# Designing a minibinder against an anticodon-binding domain

The target is an anticodon-binding domain-containing protein from Pseudomonadota.

Target sequence: MMLHRAVLGSLERFIGILIEQYAGAFPVWLTPVQAVVVTITEDANGAAQSVVEKLRQQGLRAELDARNETLSYKVREHSLQKIPYVLVVGRKEAADGTVTVRKLGTDAQQTVPVDEFVERLVDEGRLP

Starting binder: HNERRLRILAVETMRAAIALYYQIAKMKRSGGSSRAEIREFMRLYRAFKEALARLMRFIEEQAQ

Predicted starting complex, target first:
Amino acid sequence: MMLHRAVLGSLERFIGILIEQYAGAFPVWLTPVQAVVVTITEDANGAAQSVVEKLRQQGLRAELDARNETLSYKVREHSLQKIPYVLVVGRKEAADGTVTVRKLGTDAQQTVPVDEFVERLVDEGRLP
Amino acid sequence: HNERRLRILAVETMRAAIALYYQIAKMKRSGGSSRAEIREFMRLYRAFKEALARLMRFIEEQAQ
Repeated sequence: MMLHRAVLGSLERFIGILIEQYAGAFPVWLTPVQAVVVTITEDANGAAQSVVEKLRQQGLRAELDARNETLSYKVREHSLQKIPYVLVVGRKEAADGTVTVRKLGTDAQQTVPVDEFVERLVDEGRLP
Repeated sequence: HNERRLRILAVETMRAAIALYYQIAKMKRSGGSSRAEIREFMRLYRAFKEALARLMRFIEEQAQ
């Protein structure tokens, strides 16, 4: 199907109004993808997929990024997509049952147990 | 109860619109429209249209 220019323009303006209302920072309950789990190495893929499944089982919108790219490239790409949480899973996190959490708009990182983060995100993602 | 369902449908429609916006912004940053980017845009556009249709159908049913 060919994209019509007028349709794209109308959609862009409607979305722009929504962005202005939220100042470009959407609450977690409104975002299309709430968290992306990013792997450092392939041997963490199983643990990372398990984290995504745990989040999805709670009704959260989570994705996996196990692409063969650098960690910094993956983090930057998801930050540009305004994903509120990037969860890093490397060998240490997989072994320890943890995730290293990066929240959009902060420099801080925190390593926490998977189930603790899941509970936190469930709470934050609840519809008002 | 109908108010909660209306809110859920509205939020789903808004999420789909936001996802579509992010895809458009991504395509603008890349400077091109690869087959993969066009395919993802079309998937998101269909999802938005479907969400909007569900919302509008619910609204019409409540007006009866």

All structures and effects on binding here are computed predictions, not measurements.

## The middle of helix 1 and its flanks

The first design changes the binder's arginine 15 to lysine. In short, predicted binding is worse than in the starting binder, our template. Arg15 hydrogen-bonds to the backbone of target Trp29 and lies against Leu30 and Arg61, despite the latter's like charge. The variant cannot be placed reliably, which suggests that arginine's reach and hydrogen bonding matter beyond its charge.

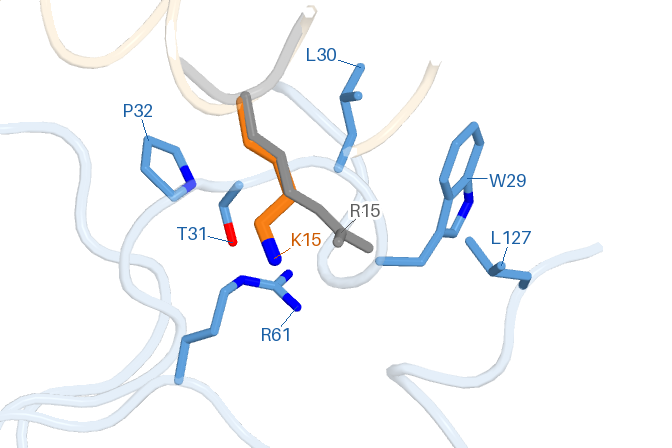
Arginine 15 to lysine, overlaid on the earlier pose near target Trp29, Leu30 and Arg61, with the old side chain gray, the new one orange and target residues blue. These views use one predicted model apiece and draw its polar contacts as dashes; only those that persist from model to model count as bonds in the text.

With arginine 15 to methionine and alanine 19 to valine, the binder is expected to bind less tightly. No dependable pose emerges. Methionine cannot donate arginine's hydrogen bond, and valine may crowd target Pro32, where Ala19 rests.

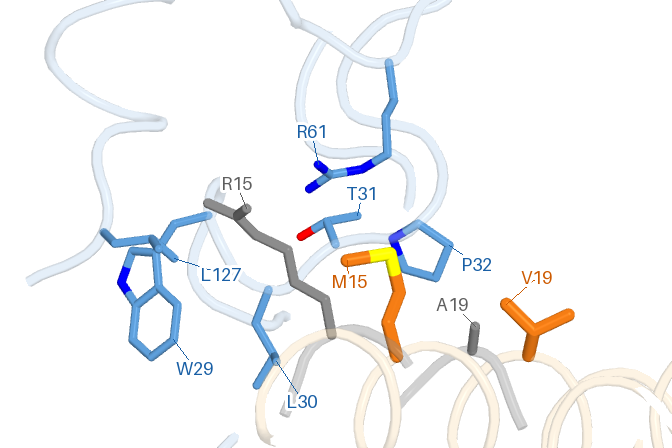
Arginine 15 to methionine and alanine 19 to valine, near target Trp29, Pro32 and Arg61.

The variant combining methionine 14 to tryptophan, arginine 29 to isoleucine and phenylalanine 41 to leucine is predicted to bind worse. Its placement is uncertain. Tryptophan may be too bulky for Met14's site against target Leu18 and Leu30, but the residues touching target Leu80 and Leu8 change too.

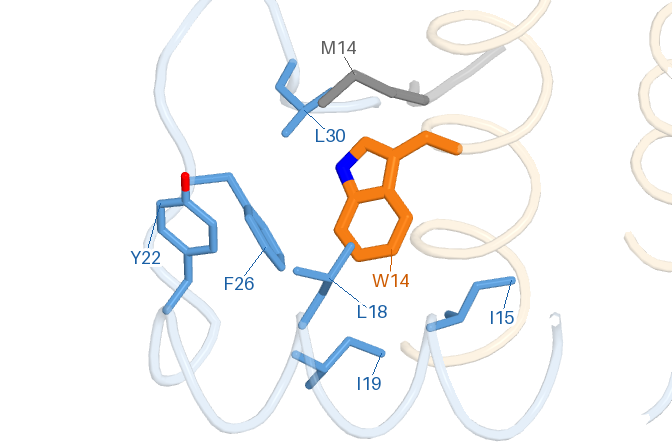
Methionine 14 to tryptophan, near target Leu18 and Leu30.

A design with lysine 28 to threonine and phenylalanine 41 to valine behaves, in the prediction, like the template. It gives up Lys28's salt bridge to target Glu12, Phe41's contact with target Leu8, and Arg7's hydrogen bond to the backbone of target Pro128. These seem dispensable, but the template stays.

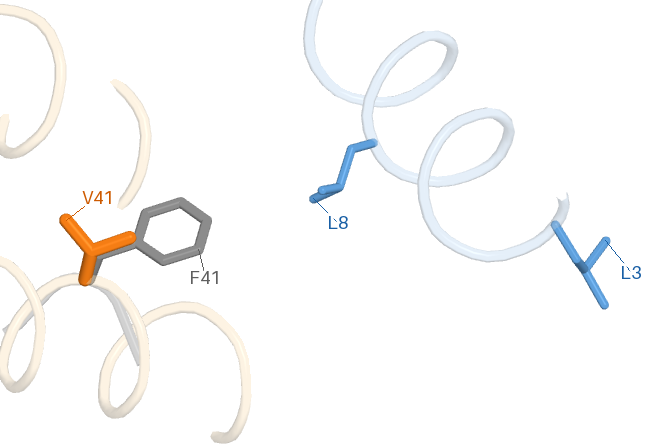
Phenylalanine 41 to valine, near target Leu3 and Leu8.

Changing arginine 7 to glutamate and arginine 29 to glutamate gives what looks like a worse binder in the model. No convincing pose forms. Glutamate cannot donate a hydrogen bond to target Pro128, and two charge reversals may be unfavorable near the target's C-terminus and Glu77.

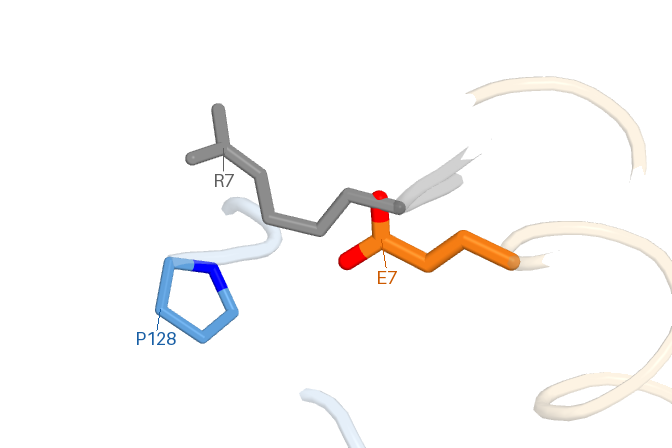
Arginine 7 to glutamate, near target Pro128.

## Around the target's Gln81 and Lys82

Following tyrosine 22 to leucine, the complex is predicted to be far more stable. Tyr22 touches target Phe26, Gln81 and Lys82. Leucine keeps only Lys82, while the binder's Arg29 gains a hydrogen bond to Gln81. The smaller side chain may let this end of helix 1 settle more comfortably. This design becomes the template.

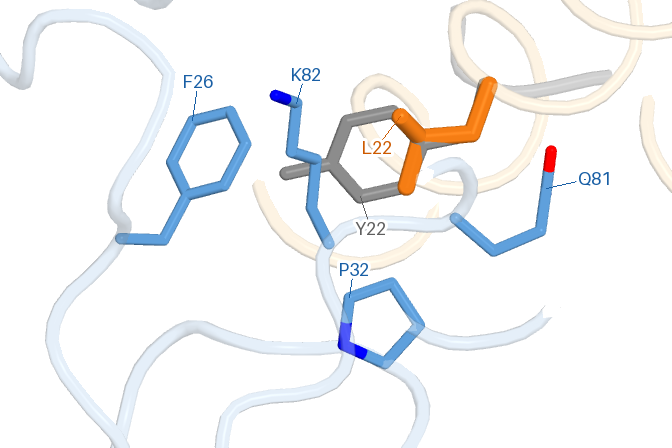
Tyrosine 22 to leucine, near target Phe26, Gln81 and Lys82.

Next come arginine 7 to isoleucine, leucine 22 to tryptophan and tyrosine 45 to asparagine. The short version is worse predicted binding. Tryptophan reaches target Thr31, Pro32, Val33, Gln81 and Ile83, but Ile7 loses Pro128, and the binder's Val11 and Lys26 leave target Trp29 and Gln81. Position 45 has no lasting contact either way. Broader contact at one position may come at the expense of others.

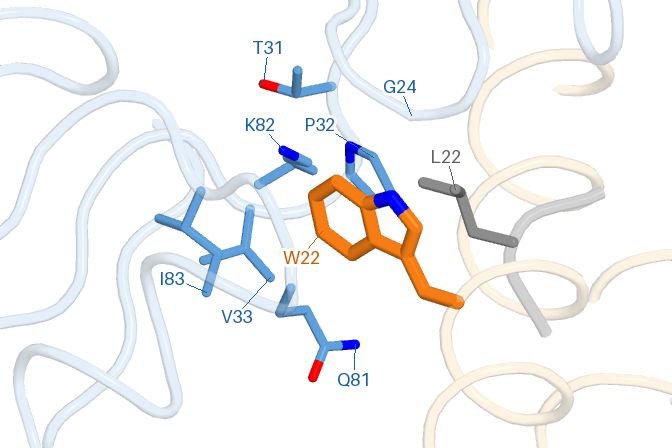
Leucine 22 to tryptophan, near target Pro32, Gln81 and Ile83.

After tyrosine 21 to phenylalanine, arginine 29 to phenylalanine and phenylalanine 41 to tyrosine, the binder is expected to bind much less tightly. Phe21 still meets target Ile19, and position 41 remains out of steady contact. Phe29 cannot hydrogen-bond to target Gln81, a plausible cause, and the binder's Met14, Leu22 and Lys26 also lose contacts.

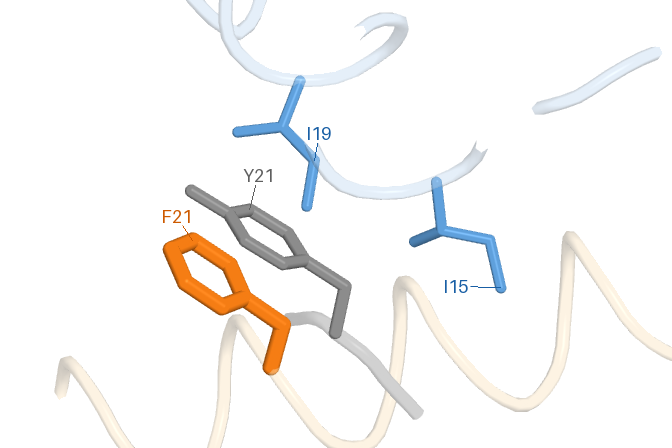
Tyrosine 21 to phenylalanine, near target Ile15 and Ile19.

The variant with threonine 13 to valine, leucine 22 to tyrosine and serine 30 to asparagine is computed to bind far worse. Positions 13 and 30 make no persistent contact. Tyr22 regains target Phe26 while Arg29 loses its bond to target Gln81. This reverses the earlier gain and makes tyrosine the main suspect.

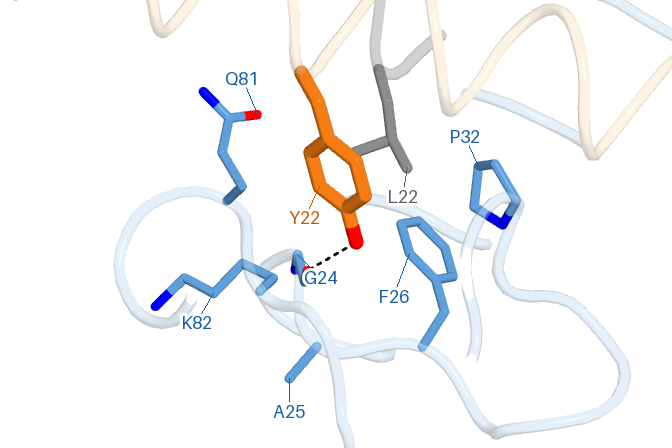
Leucine 22 to tyrosine, near target Phe26, Gln81 and Lys82.

A design carrying glycine 32 to arginine, serine 33 to alanine and phenylalanine 48 to tyrosine behaves as the template's predicted equal. The two loop positions stay clear of the target. Tyr48 picks up target Leu8 and Arg29 picks up target Leu80, without evident benefit, and the mutations are not kept.

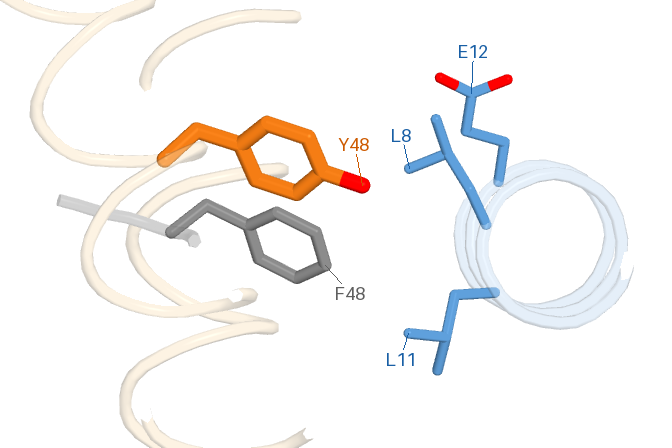
Phenylalanine 48 to tyrosine, near target Leu8, Leu11 and Glu12.

The leucine 22 to isoleucine variant looks like a weaker binder in the prediction. Ile22 touches target Gln81 as well as Lys82, but the binder's Lys26 and Arg29 both lose their hold on Gln81. Since the isomers are equal in size, branching next to the backbone is the likely problem.

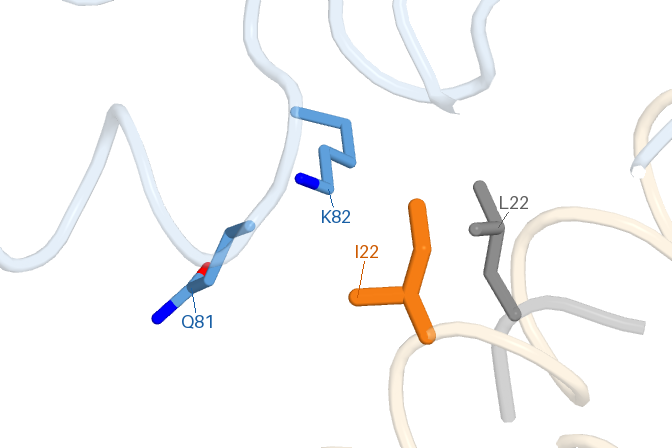
Leucine 22 to isoleucine, near target Gln81 and Lys82.

Following leucine 22 to isoleucine together with tyrosine 45 to phenylalanine, the modelled complex is far less stable. The same Gln81 contacts disappear. The larger drop suggests a cost to removing Tyr45's hydroxyl, which the contacts do not explain, as neither ring steadily touches the target.

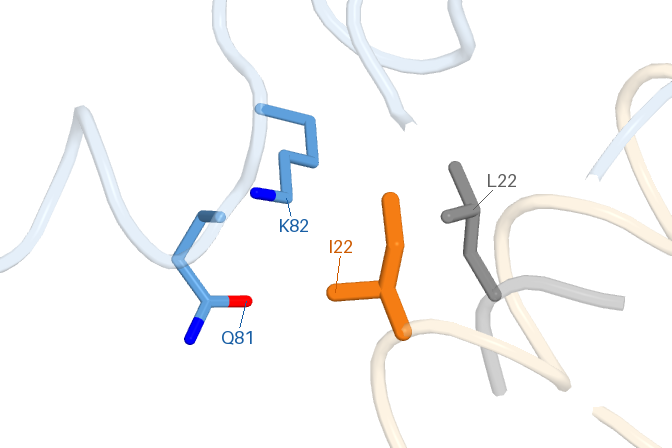
Leucine 22 to isoleucine in the double mutant, near target Gln81 and Lys82.

## The nonpolar face of helix 1 and its surroundings

The next mutations are isoleucine 18 to glutamine, lysine 26 to arginine and glycine 32 to leucine. In brief, predicted binding is far worse. No reliable pose is found. Ile18 sits against target Phe26, Leu30 and Pro32, a nonpolar patch that should suit an amide poorly, though the changes beside target Gln81 and in the binder's loop may contribute.

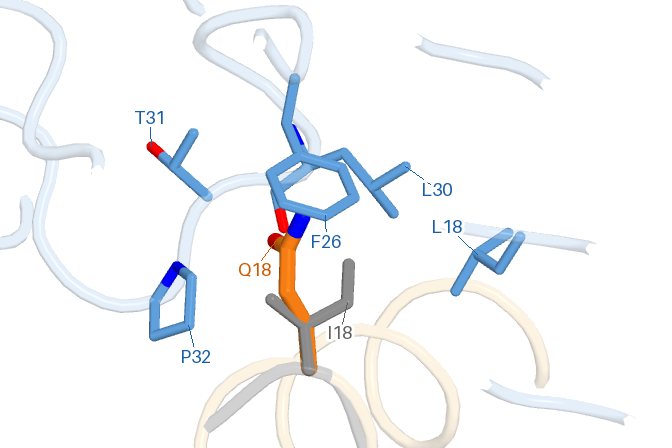
Isoleucine 18 to glutamine, overlaid on the earlier pose near target Phe26, Leu30 and Pro32.

With tyrosine 21 to tryptophan, the binder is expected to bind about as tightly as the template. The larger ring adds target Ile15 to Ile19, but the pose shifts and the binder's Met14 leaves target Leu18. Gain and loss may cancel, and Tyr21 stays.

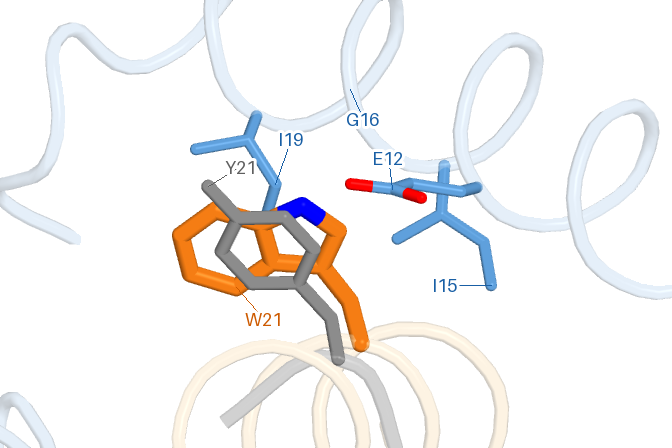
Tyrosine 21 to tryptophan, near target Ile15 and Ile19.

The isoleucine 38 to arginine variant is predicted to bind about equally well. Neither side chain at this helix 2 position engages the target, and the template is unchanged.

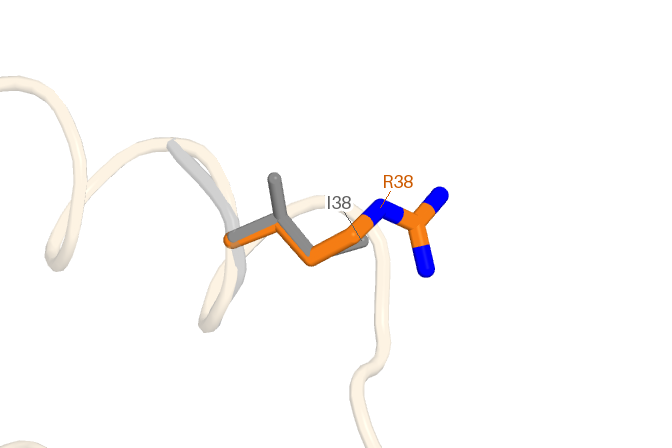
Isoleucine 38 to arginine, with the old binder overlaid on the new pose and no target residue close enough to draw.

A design with arginine 15 to alanine, alanine 19 to glycine and leucine 20 to tyrosine behaves as a severely compromised binder in the model. It has no trustworthy pose. Position 20 had no steady contact, but the other mutations remove the side chains meeting target Trp29 and Pro32, and glycine may loosen the helix.

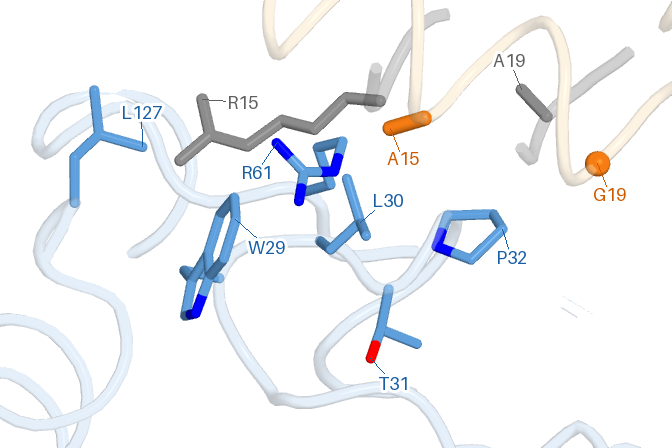
Arginine 15 to alanine and alanine 19 to glycine, near target Trp29, Leu30 and Pro32.

## The rim of the interface

The variant with threonine 13 to valine and phenylalanine 48 to lysine looks, in the prediction, like a better binder than the template. Neither old residue makes steady contact. Val13 now brushes target Leu11 and Ile15, and Lys48 just reaches target Glu12. Both pairings are chemically apt, but they are faint and their contributions cannot be separated. This design becomes the template.

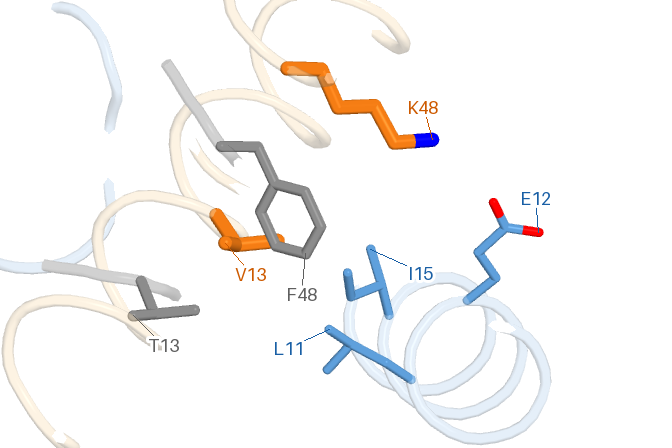
Threonine 13 to valine and phenylalanine 48 to lysine, near target Leu11, Glu12 and Ile15.

Following arginine 7 to phenylalanine, leucine 52 to glutamate and glutamate 60 to aspartate, the complex is predicted to be more stable. Where Arg7 only grazes target Pro128, Phe7 lies against Leu127 and Pro128, and the binder's Arg4 bonds to the Pro128 backbone. Asp60 turns a glancing contact with target His4 into a hydrogen bond. Glu52 keeps target Leu8 but approaches the like-charged Glu12, which now forms a salt bridge with the binder's Lys48. Val13 also settles against target Leu11. No single mutation can be credited, and all three enter the template.

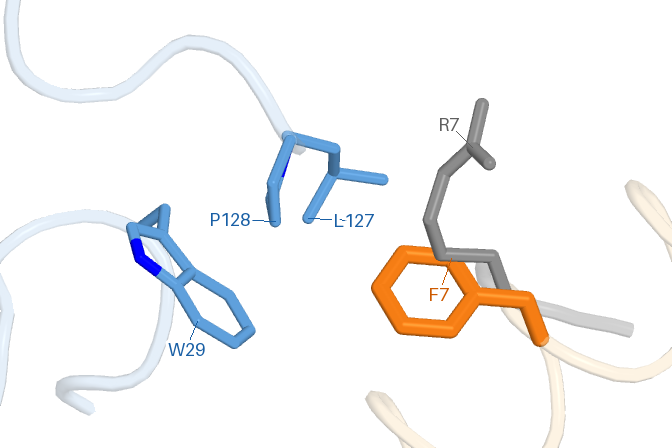
Arginine 7 to phenylalanine, near target Trp29, Leu127 and Pro128.

Tyrosine 21 to tryptophan is then tried on this template. The short version is no real change in predicted binding. The ring keeps target Ile19 and adds Gly24 and Phe26, again without apparent reward, so Tyr21 stays.

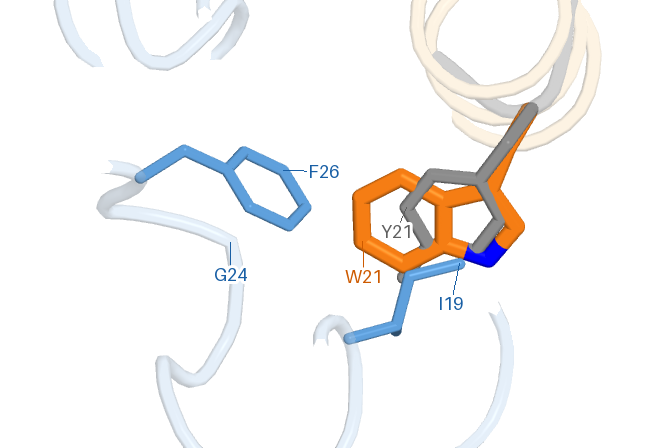
Tyrosine 21 to tryptophan, near target Ile19, Gly24 and Phe26.

## What this target wants

The best design carries Phe7, Val13, Leu22, Lys48, Glu52 and Asp60. Its interface is modelled with confidence, and it is predicted to bind far better than the starting binder.

Final binder: HNERRLFILAVEVMRAAIALYLQIAKMKRSGGSSRAEIREFMRLYRAKKEAEARLMRFIDEQAQ

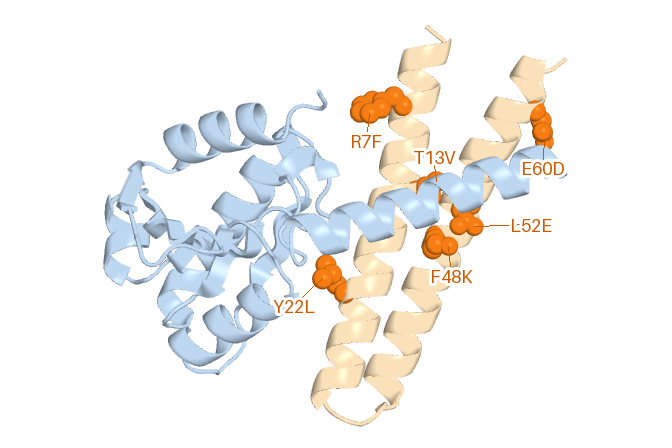
The final complex, with the target pale blue, the binder pale orange and side chains that differ from the start as orange spheres.

The predictions favor a nonpolar face on helix 1, with the binder's Val11, Met14, Ile18 and Ala19 covering target Trp29, Leu30, Phe26 and Pro32. They favor arginine at 15 for its backbone hydrogen bond, and leucine at 22, with Lys26 and Arg29 engaging target Glu77 and Gln81. Position 21 accepts tyrosine or tryptophan.

At the rim, on evidence from combined mutations, they favor an aromatic ring at 7, a small nonpolar residue at 13, a positive charge at 48 facing target Glu12, and a hydrogen-bonding partner at 60 for target His4.

They argue against replacing Arg15, even with lysine, and against aromatic or beta-branched residues at 22. Less certainly, they discourage extra bulk at 14, polarity at 18, and the loss of Arg29 or Tyr45.